# Designing a minibinder against a lactococcin 972 family bacteriocin

The starting design is a 70-residue minibinder with three helices, set against a bacterial protein of the lactococcin 972 bacteriocin family. All structures and outcomes here are computer predictions, with no laboratory measurement behind them.

Target sequence: MNKFKRFGVSILSLGLVLALNPVTTFAAEPETSVVTSESNAVGGWSEEDGYFVNPQAYSKAMEDGTTYASPKHTGKAEERTHNGTSQKRAHGWTTWVGKYHYTRARMEDWGAILTDSGRQWGTDGTEAISPWWSFNGDTLGSARTYYGS

Starting binder sequence: NNDSDFAGLTLEERRRRQAESRKVFKIVKKYAAALRAGDLVTAAKYFEEVMGHIKDKPYYLQPFVNYVAQ

In silico complex, binder last:
């Protein structure tokens, strides 16, 4: 079926740009720095998709000859009303005993960063809290958390 | 002047709009993942679904293009 006759051209153009034009937008380098600057994270959590692990990054983090306990990570969205405005933030915790690691918490919208805790480094427990995001424009945002080494 | 998308919206209305946006974004992520996997049949299916949402709500077009072009 080709109900995308006109959009089929658009799909092909977008698909070609995504697949065949690596220099310009997304195939060459583009784990697009905007989607998430944490593409090297070992794992994390998001409101939409729950917990995740990047298997390659996890294997690399565990390969250095010392047996580490597995990391434990928790992510959470927190909401409040402040001065009549609804606000939301991401809050994350990681325990990775003996491993130098970080936690990061961000509010995002379709991959764009709204607020960001930065990486909070430590060797036992780490905790990260994003700045509050206020409802403005067309999004409350989505909470995401990350950990890595 | 462009705050009309949120002008007069109650918190409930904003939450409903956000829930819809999250559903559409899930489909957009599936489209992008199918493209990365080279599964063009699946990618075309999800593209059709996304275009249906954009047809009804044109304000999803720019976020979709921004996400996919990244």
């Amino acid at each position: 079926m080709n109900k995308f006759k006109r959009f089929g051209v658009s799909i092909l153009s977008l698909g070609l740009v995504l697949a065949l034009n690596p220099v310009t937008t997304f195939a060459a380098e583009p784990e697009t720095s905007v989607v998430t600057s944490e593409s090297n994270a070992v794992g994390g959590w998001s409101e939409e998709d729950g917990y995740f692990v990047n298997p390659q990054a996890y294997s690399k983090a565990m390969e250095d000859g010392t047996t580490y306990a597995s990391p434990k990570h928790t992510g959470k969205a927190e909401e409040r009303t402040h001065n009549g405005t609804s606000q939301k933030r991401a809050h994350g915790w990681t325990t990775w005993v003996g491993k130098y690691h970080y936690t990061r918490a961000r509010m995002e919208d379709w991959g764009a960063i709204l607020t960001d805790s930065g990486r909070q480094w430590g060797t036992d427990g780490t905790e990260a809290i994003s700045p509050w995001w206020s409802f403005n424009g067309d999004t409350l945002g989505s909470a995401r958390t990350y950990y890595g080494s | 002047n462009n705050d009309s998308d949120f002008a007069g919206l109650t918190l409930e209305e904003r939450r409903r709009r956000q829930a819809e946006s999250r559903k559409v974004f899930k489909i957009v992520k599936k489209y992008a993942a199918a493209l990365r996997a080279g599964d063009l049949v699946t990618a075309a299916k999800y593209f059709e679904e996304v275009m249906g949402h954009i047809k009804d709500k044109p304000y999803y077009l720019q976020p979709f293009v921004n996400y996919v072009a990244q």

Helix 1 of the binder runs along the target's loops. Binder L11 and R14 lie against target F135, while R15, R17, R22 and K29 form salt bridges with target E79, D138, E47 and D49, respectively. Binder S21, V24, F25 and V28 join Y60, P63 and Y67 of helix 3 around target W110. On helix 2, binder F47 meets target I11 and L14.

Each candidate carries substitutions in the best design so far, called the parent sequence, and is compared with it.

## 1. K57N + P63K

Next to the parent sequence, the K57N + P63K variant is predicted to bind the target far better. Binder position 57, in a loop, makes no lasting contact as either residue. In helix 3, K63 keeps proline's contact with target W110 and adds a salt bridge to target D109. That pairing is a plausible source of the gain, although the substitutions are not tested separately. This candidate becomes the parent sequence.

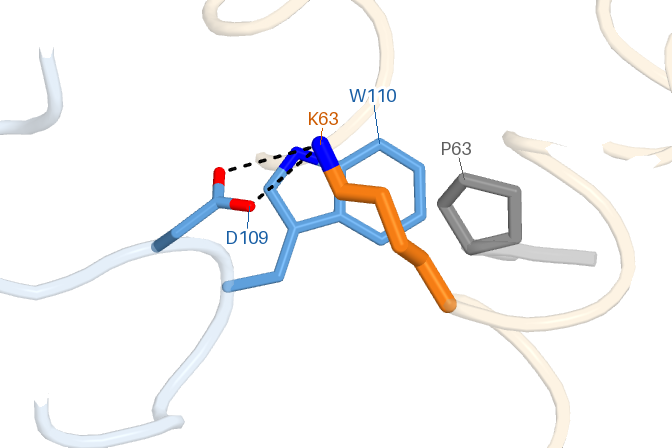
P63K beside target D109 and W110, with the old side chain gray, the new one orange and target residues blue. Here and below, any dashes link polar atoms that lie close in one sampled model; the text counts only contacts that most of the models share.

## 2. R22N

For predicted binding, R22N is beneficial. Arginine in helix 1 bridges to target E47 but also sits near the positive target K88. Asparagine gives up both interactions and rests against target E48. As the binder resettles, its F25 and K29 also reach E48, and its Q18 meets target G141. Relief of repulsion and a closer fit may outweigh the lost salt bridge. The parent sequence now includes N22.

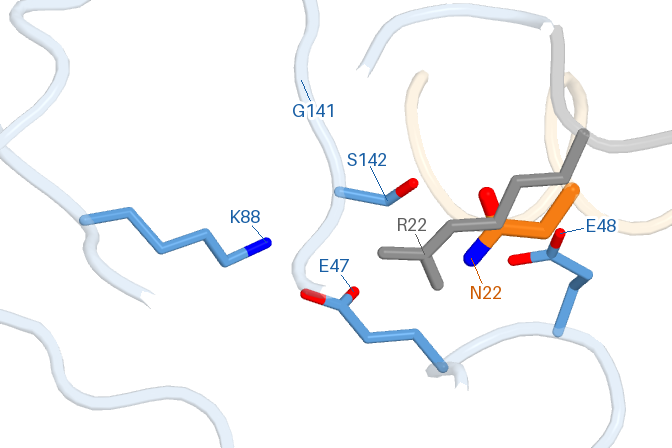
R22N with target E47, E48, K88, G141 and S142.

## 3. A7I + F25L + Y67V

With A7I + F25L + Y67V, the binder is expected to grip the target far less well. Binder L25 still touches target E48 and W110, and V67 lies against W110, but I7 loses alanine's faint contact with target G137. Binder S21 also loses its backbone hydrogen bond to W110. Replacing aromatic rings with smaller side chains may spoil the fit around the tryptophan, though no single substitution can be blamed. The parent sequence stays.

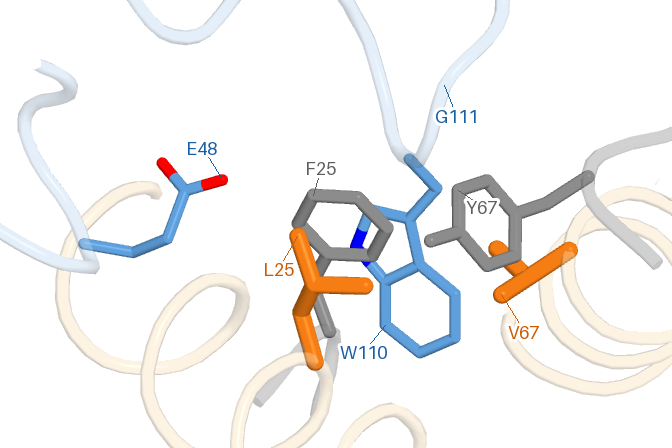
F25L and Y67V with target E48, W110 and G111.

## 4. L9Y + S21I + N22S

The L9Y + S21I + N22S variant and the parent sequence are predicted to bind about equally well. Binder position 9 stays clear of the target, I21 trades hydrogen bonds for nonpolar contact with target W110, and S22 only grazes target E48 and S142. Binder K63 loses its bridge to target D109, while binder I54 reaches W110. Gains and losses may cancel, and the substitutions are not kept.

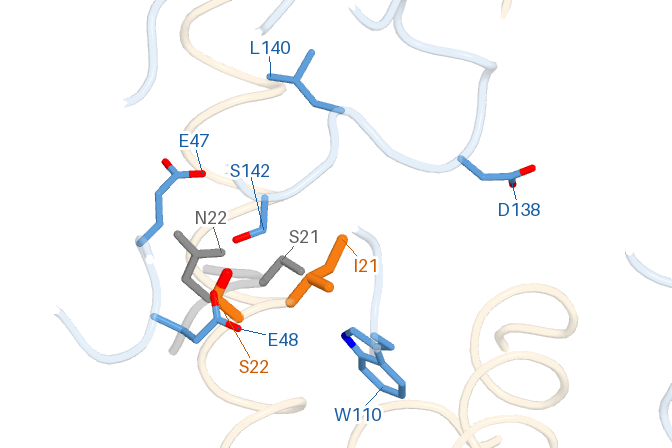
S21I and N22S with target E48, W110, S142 and nearby residues.

## 5. D5S + N22R + V65I

D5S + N22R + V65I is very harmful to predicted binding. Binder S5 brushes target F135, and I65 gains contact with target L20. Restoring R22 brings back the bridge to target E47 and the closeness to target K88, and undoes the contacts gained in candidate 2. That reversal makes arginine the likeliest cause, though the other substitutions may contribute. The parent sequence stands.

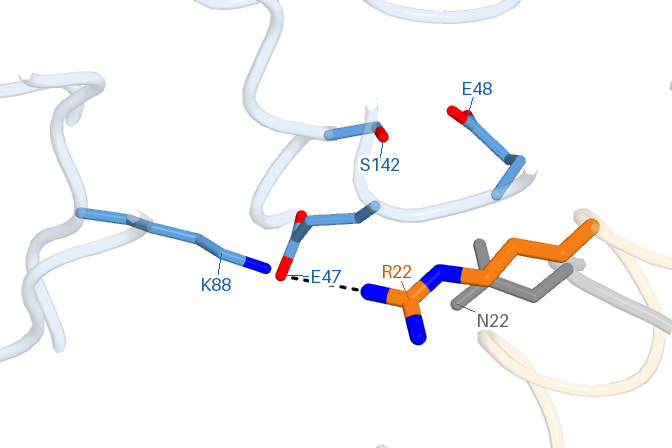
N22R with target E47, E48, K88 and S142.

## 6. F6E + A7G + Y67W

With F6E + A7G + Y67W, the modelled grip is much weaker. In the binder's opening loop, E6 skims target G84 and T85, and G7 makes no contact. Binder W67 lies more fully against target W110 than tyrosine does, but binder S21 loses its backbone hydrogen bond there. A bulkier ring or a more flexible loop could disturb the fit. The candidate is set aside.

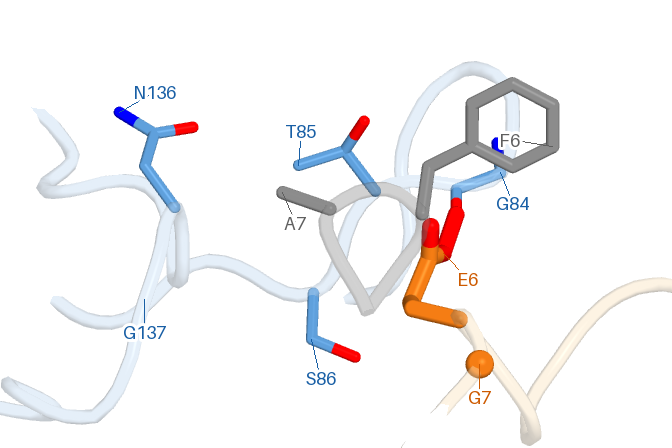
F6E and A7G with target G84, T85, S86, N136 and G137.

## 7. F25R

Next to the parent sequence, the F25R variant is predicted to bind far worse. Phenylalanine in helix 1 lies against target E48 and W110. With arginine, the binder cannot be placed reliably, so its new contacts are unknown. Despite the acidic residues nearby, a flexible, charged side chain seems a poor replacement for the ring. F25 is retained.

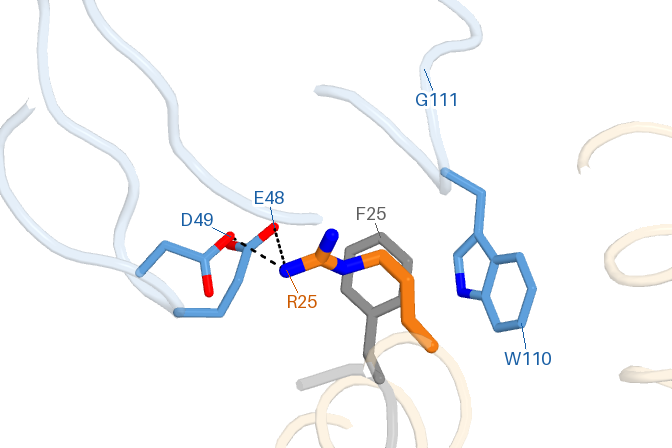
F25R with target E48, D49, W110 and G111.

## 8. R17I + K29E + A69L

For predicted binding, R17I + K29E + A69L is harmful. Binder I17 loses a marginal contact with target D138, and position 69 remains free. K29 in helix 1 bridges to target E48 and D49, whereas E29 pairs with target R144 and the binder adopts a different placement. Repulsion from the acidic pair could explain the move, although K29E is not isolated. The parent sequence is unchanged.

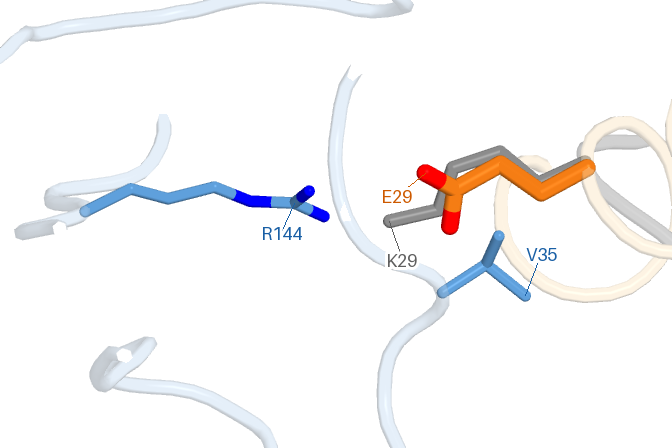
K29E with target V35 and R144, the old binder overlaid on the new placement.

## 9. F6Y + N22K + K63H

With F6Y + N22K + K63H, the expected grip is much poorer, even though binder Y6 gains contact with target F135, N136 and G137. Like arginine, K22 bridges to target E47 but approaches target K88, and binder K29 loses its hold on target E48. Binder H63, shorter than lysine and usually neutral, touches target D109 without a salt bridge. Either change in charge could contribute, and none of these substitutions is kept.

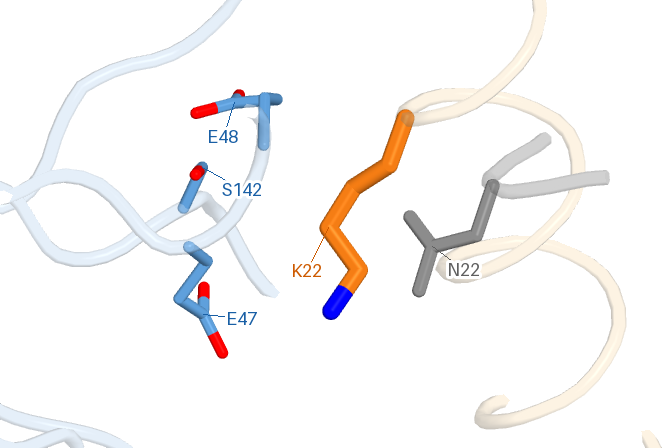
N22K with target E47, E48 and S142.

## 10. A69R

The A69R variant is predicted to bind about as well as the parent sequence. At the end of helix 3, alanine is clear of the target and arginine only brushes target N21. Such peripheral contact apparently adds little, and A69 stays.

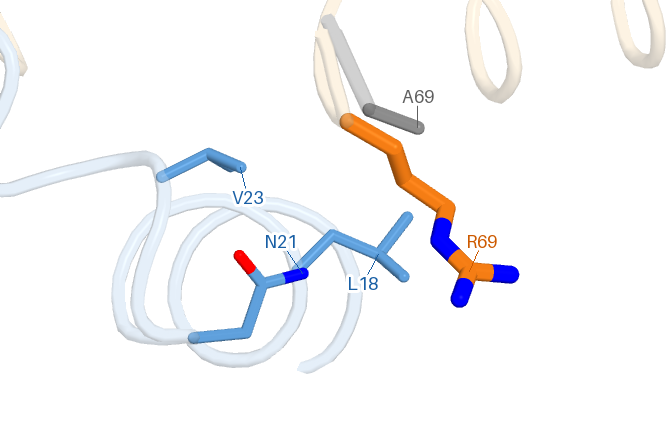
A69R with target L18, N21 and V23, the old binder overlaid on the new placement.

## 11. K29M

K29M is harmful to predicted binding. Methionine is similar to lysine in length but uncharged, so the bridges to target E48 and D49 disappear. Binder K26 pairs with D49 instead, while F25 loses contact with E48. Together with candidate 8, this suggests that position 29 benefits from a positive charge despite the nearby target R144. K29 is retained.

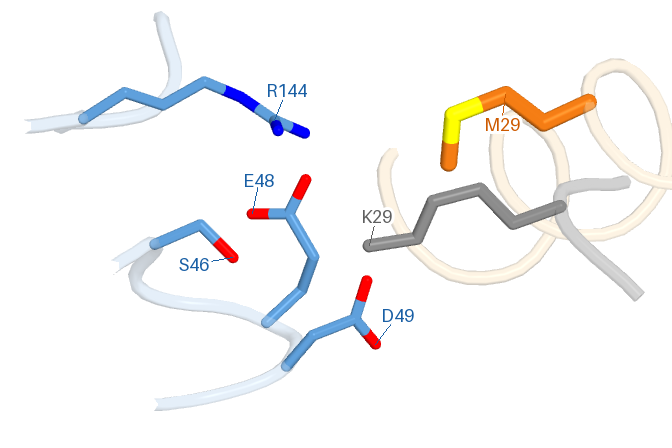
K29M with target S46, E48, D49 and R144.

## 12. F25Q

With F25Q, the binder is expected to grip far less well. Glutamine still touches target W110 but not target E48, and binder K29 also lies less closely against E48. Since leucine and arginine also appear in much poorer candidates, the broad aromatic face of F25 probably matters here. The parent sequence keeps it.

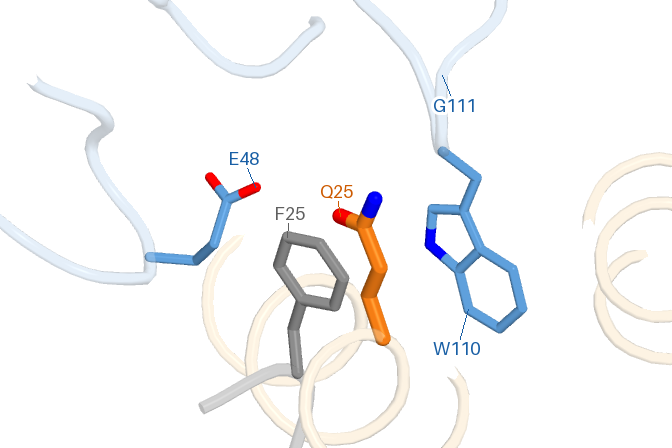
F25Q with target E48, W110 and G111.

## 13. E48A

Next to the parent sequence, the E48A variant has about the same predicted binding. This is the binder's own E48, in helix 2, and neither side chain engages the target. Binder Y59 gains a hydrogen bond to the backbone of target L140 without evident benefit. The substitution is dropped.

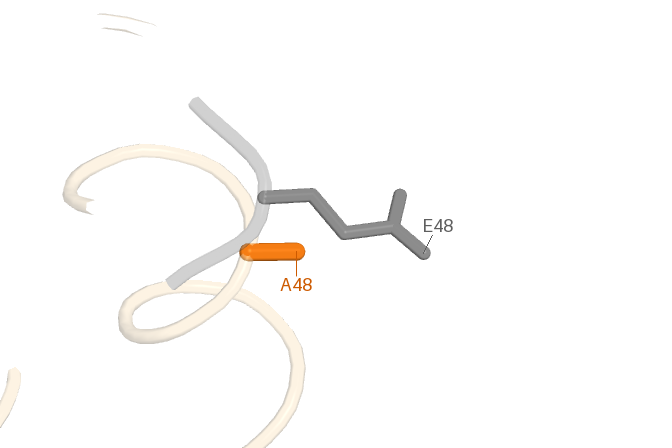
Binder E48A, with no target residue close enough to draw.

## 14. K26A + Y59F

For predicted binding, K26A + Y59F is harmful. Shortening binder K26 in helix 1 leaves little contact with target E48. In helix 3, F59 lies against target D138, whereas tyrosine grazes target D109. Losing a positive charge and a hydroxyl beside acidic residues may be unfavorable, but their effects cannot be separated. The parent sequence stays.

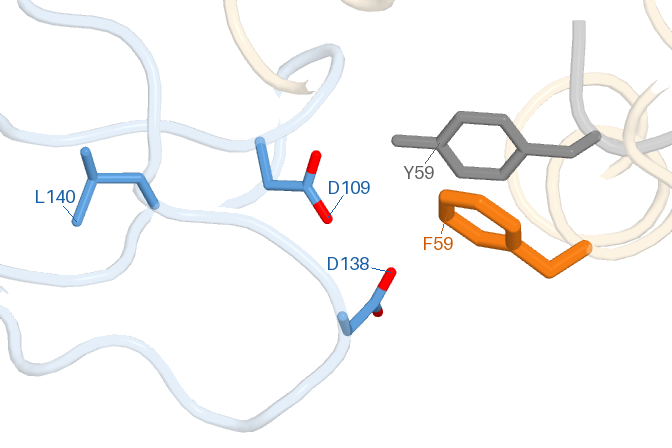
Y59F with target D109, D138 and L140.

## 15. L40H

With L40H, the modelled grip is about the same. Neither side chain at this helix 2 position makes lasting contact with the target, which probably explains the tolerance. L40 remains.

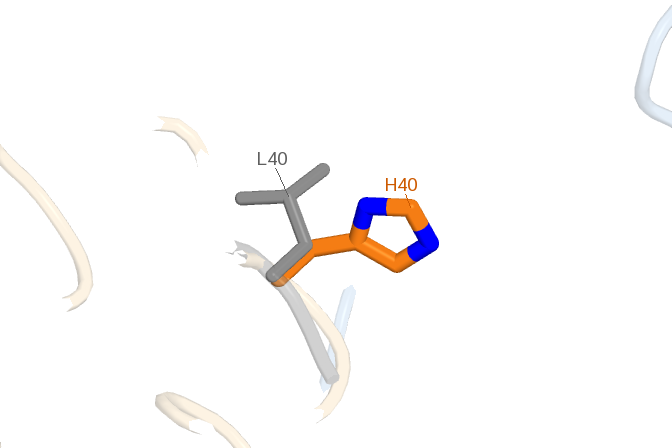
L40H, the old binder overlaid on the new placement, with no target residue close enough to draw.

## 16. L11V

The L11V variant is predicted to bind as well as the parent sequence. Leucine in helix 1 now only skims target E79 and S86, and valine skims target T81 and S86. There seems to be little contact to lose, and the substitution is not adopted.

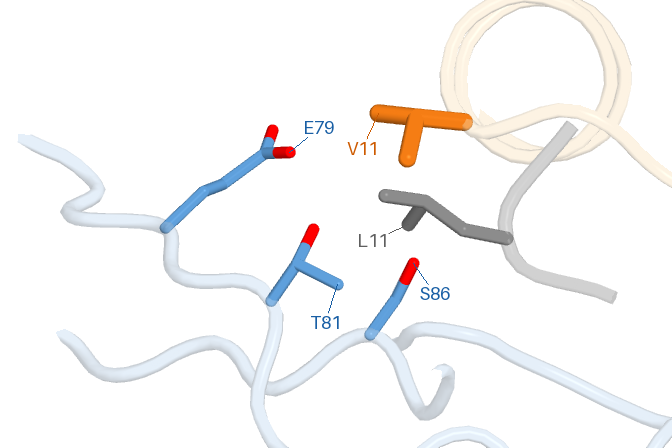
L11V with target E79, T81 and S86.

## 17. N22F + V50I + Y59R

N22F + V50I + Y59R is beneficial for predicted binding. Binder F22 spreads across target E47, E48 and S142 without bringing a charge near target K88. Binder R59 forms a salt bridge with target D138, which K63 now also reaches, while position 50 stays out of contact. Broader packing and better charge pairing may both help, though neither is isolated. All these substitutions are kept.

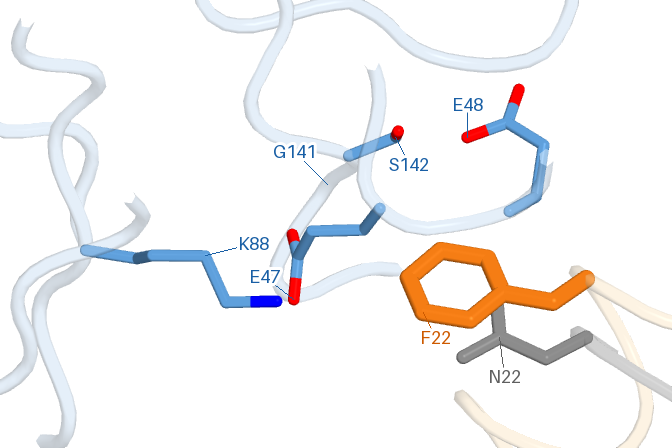
N22F with target E47, E48, K88, G141 and S142.

## What the target wants from a binder

Candidate 17 is the best design overall and is predicted to bind far better than the start. It carries R22F + V50I + K57N + Y59R + P63K.

Final binder sequence: NNDSDFAGLTLEERRRRQAESFKVFKIVKKYAAALRAGDLVTAAKYFEEIMGHIKDNPRYLQKFVNYVAQ

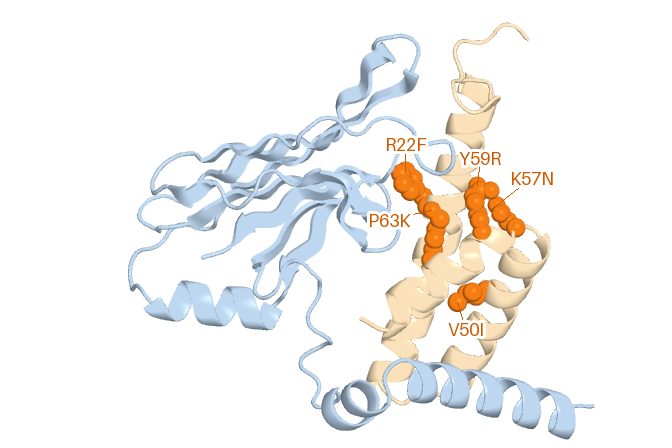
The final complex, with the target pale blue, the binder pale orange and side chains that differ from the start as orange spheres.

The predictions favor a largely nonpolar cradle for target W110, formed by binder V24, F25, V28, Y60 and the stem of K63, with phenylalanine at position 25 the clearest preference. Binder S21 adds a hydrogen bond to W110, though its loss is tolerated in candidate 4. Further along helix 1, binder Q18 hydrogen-bonds to the target loop from T139 to G141, and R14 to target S86, but neither is varied.

Around this core, the predictions favor positive side chains facing the target's acids: binder K29 toward E48 and D49, K63 toward D109 and D138, and probably R59 toward D138. Binder position 22 does better uncharged, as asparagine or, in combination, phenylalanine, while single substitutions at binder positions 11, 40, 48 and 69 make little difference. The changes to avoid, on these predictions, are replacing the ring of F25, removing the positive charge of K29, and placing arginine or lysine at position 22 beside target K88.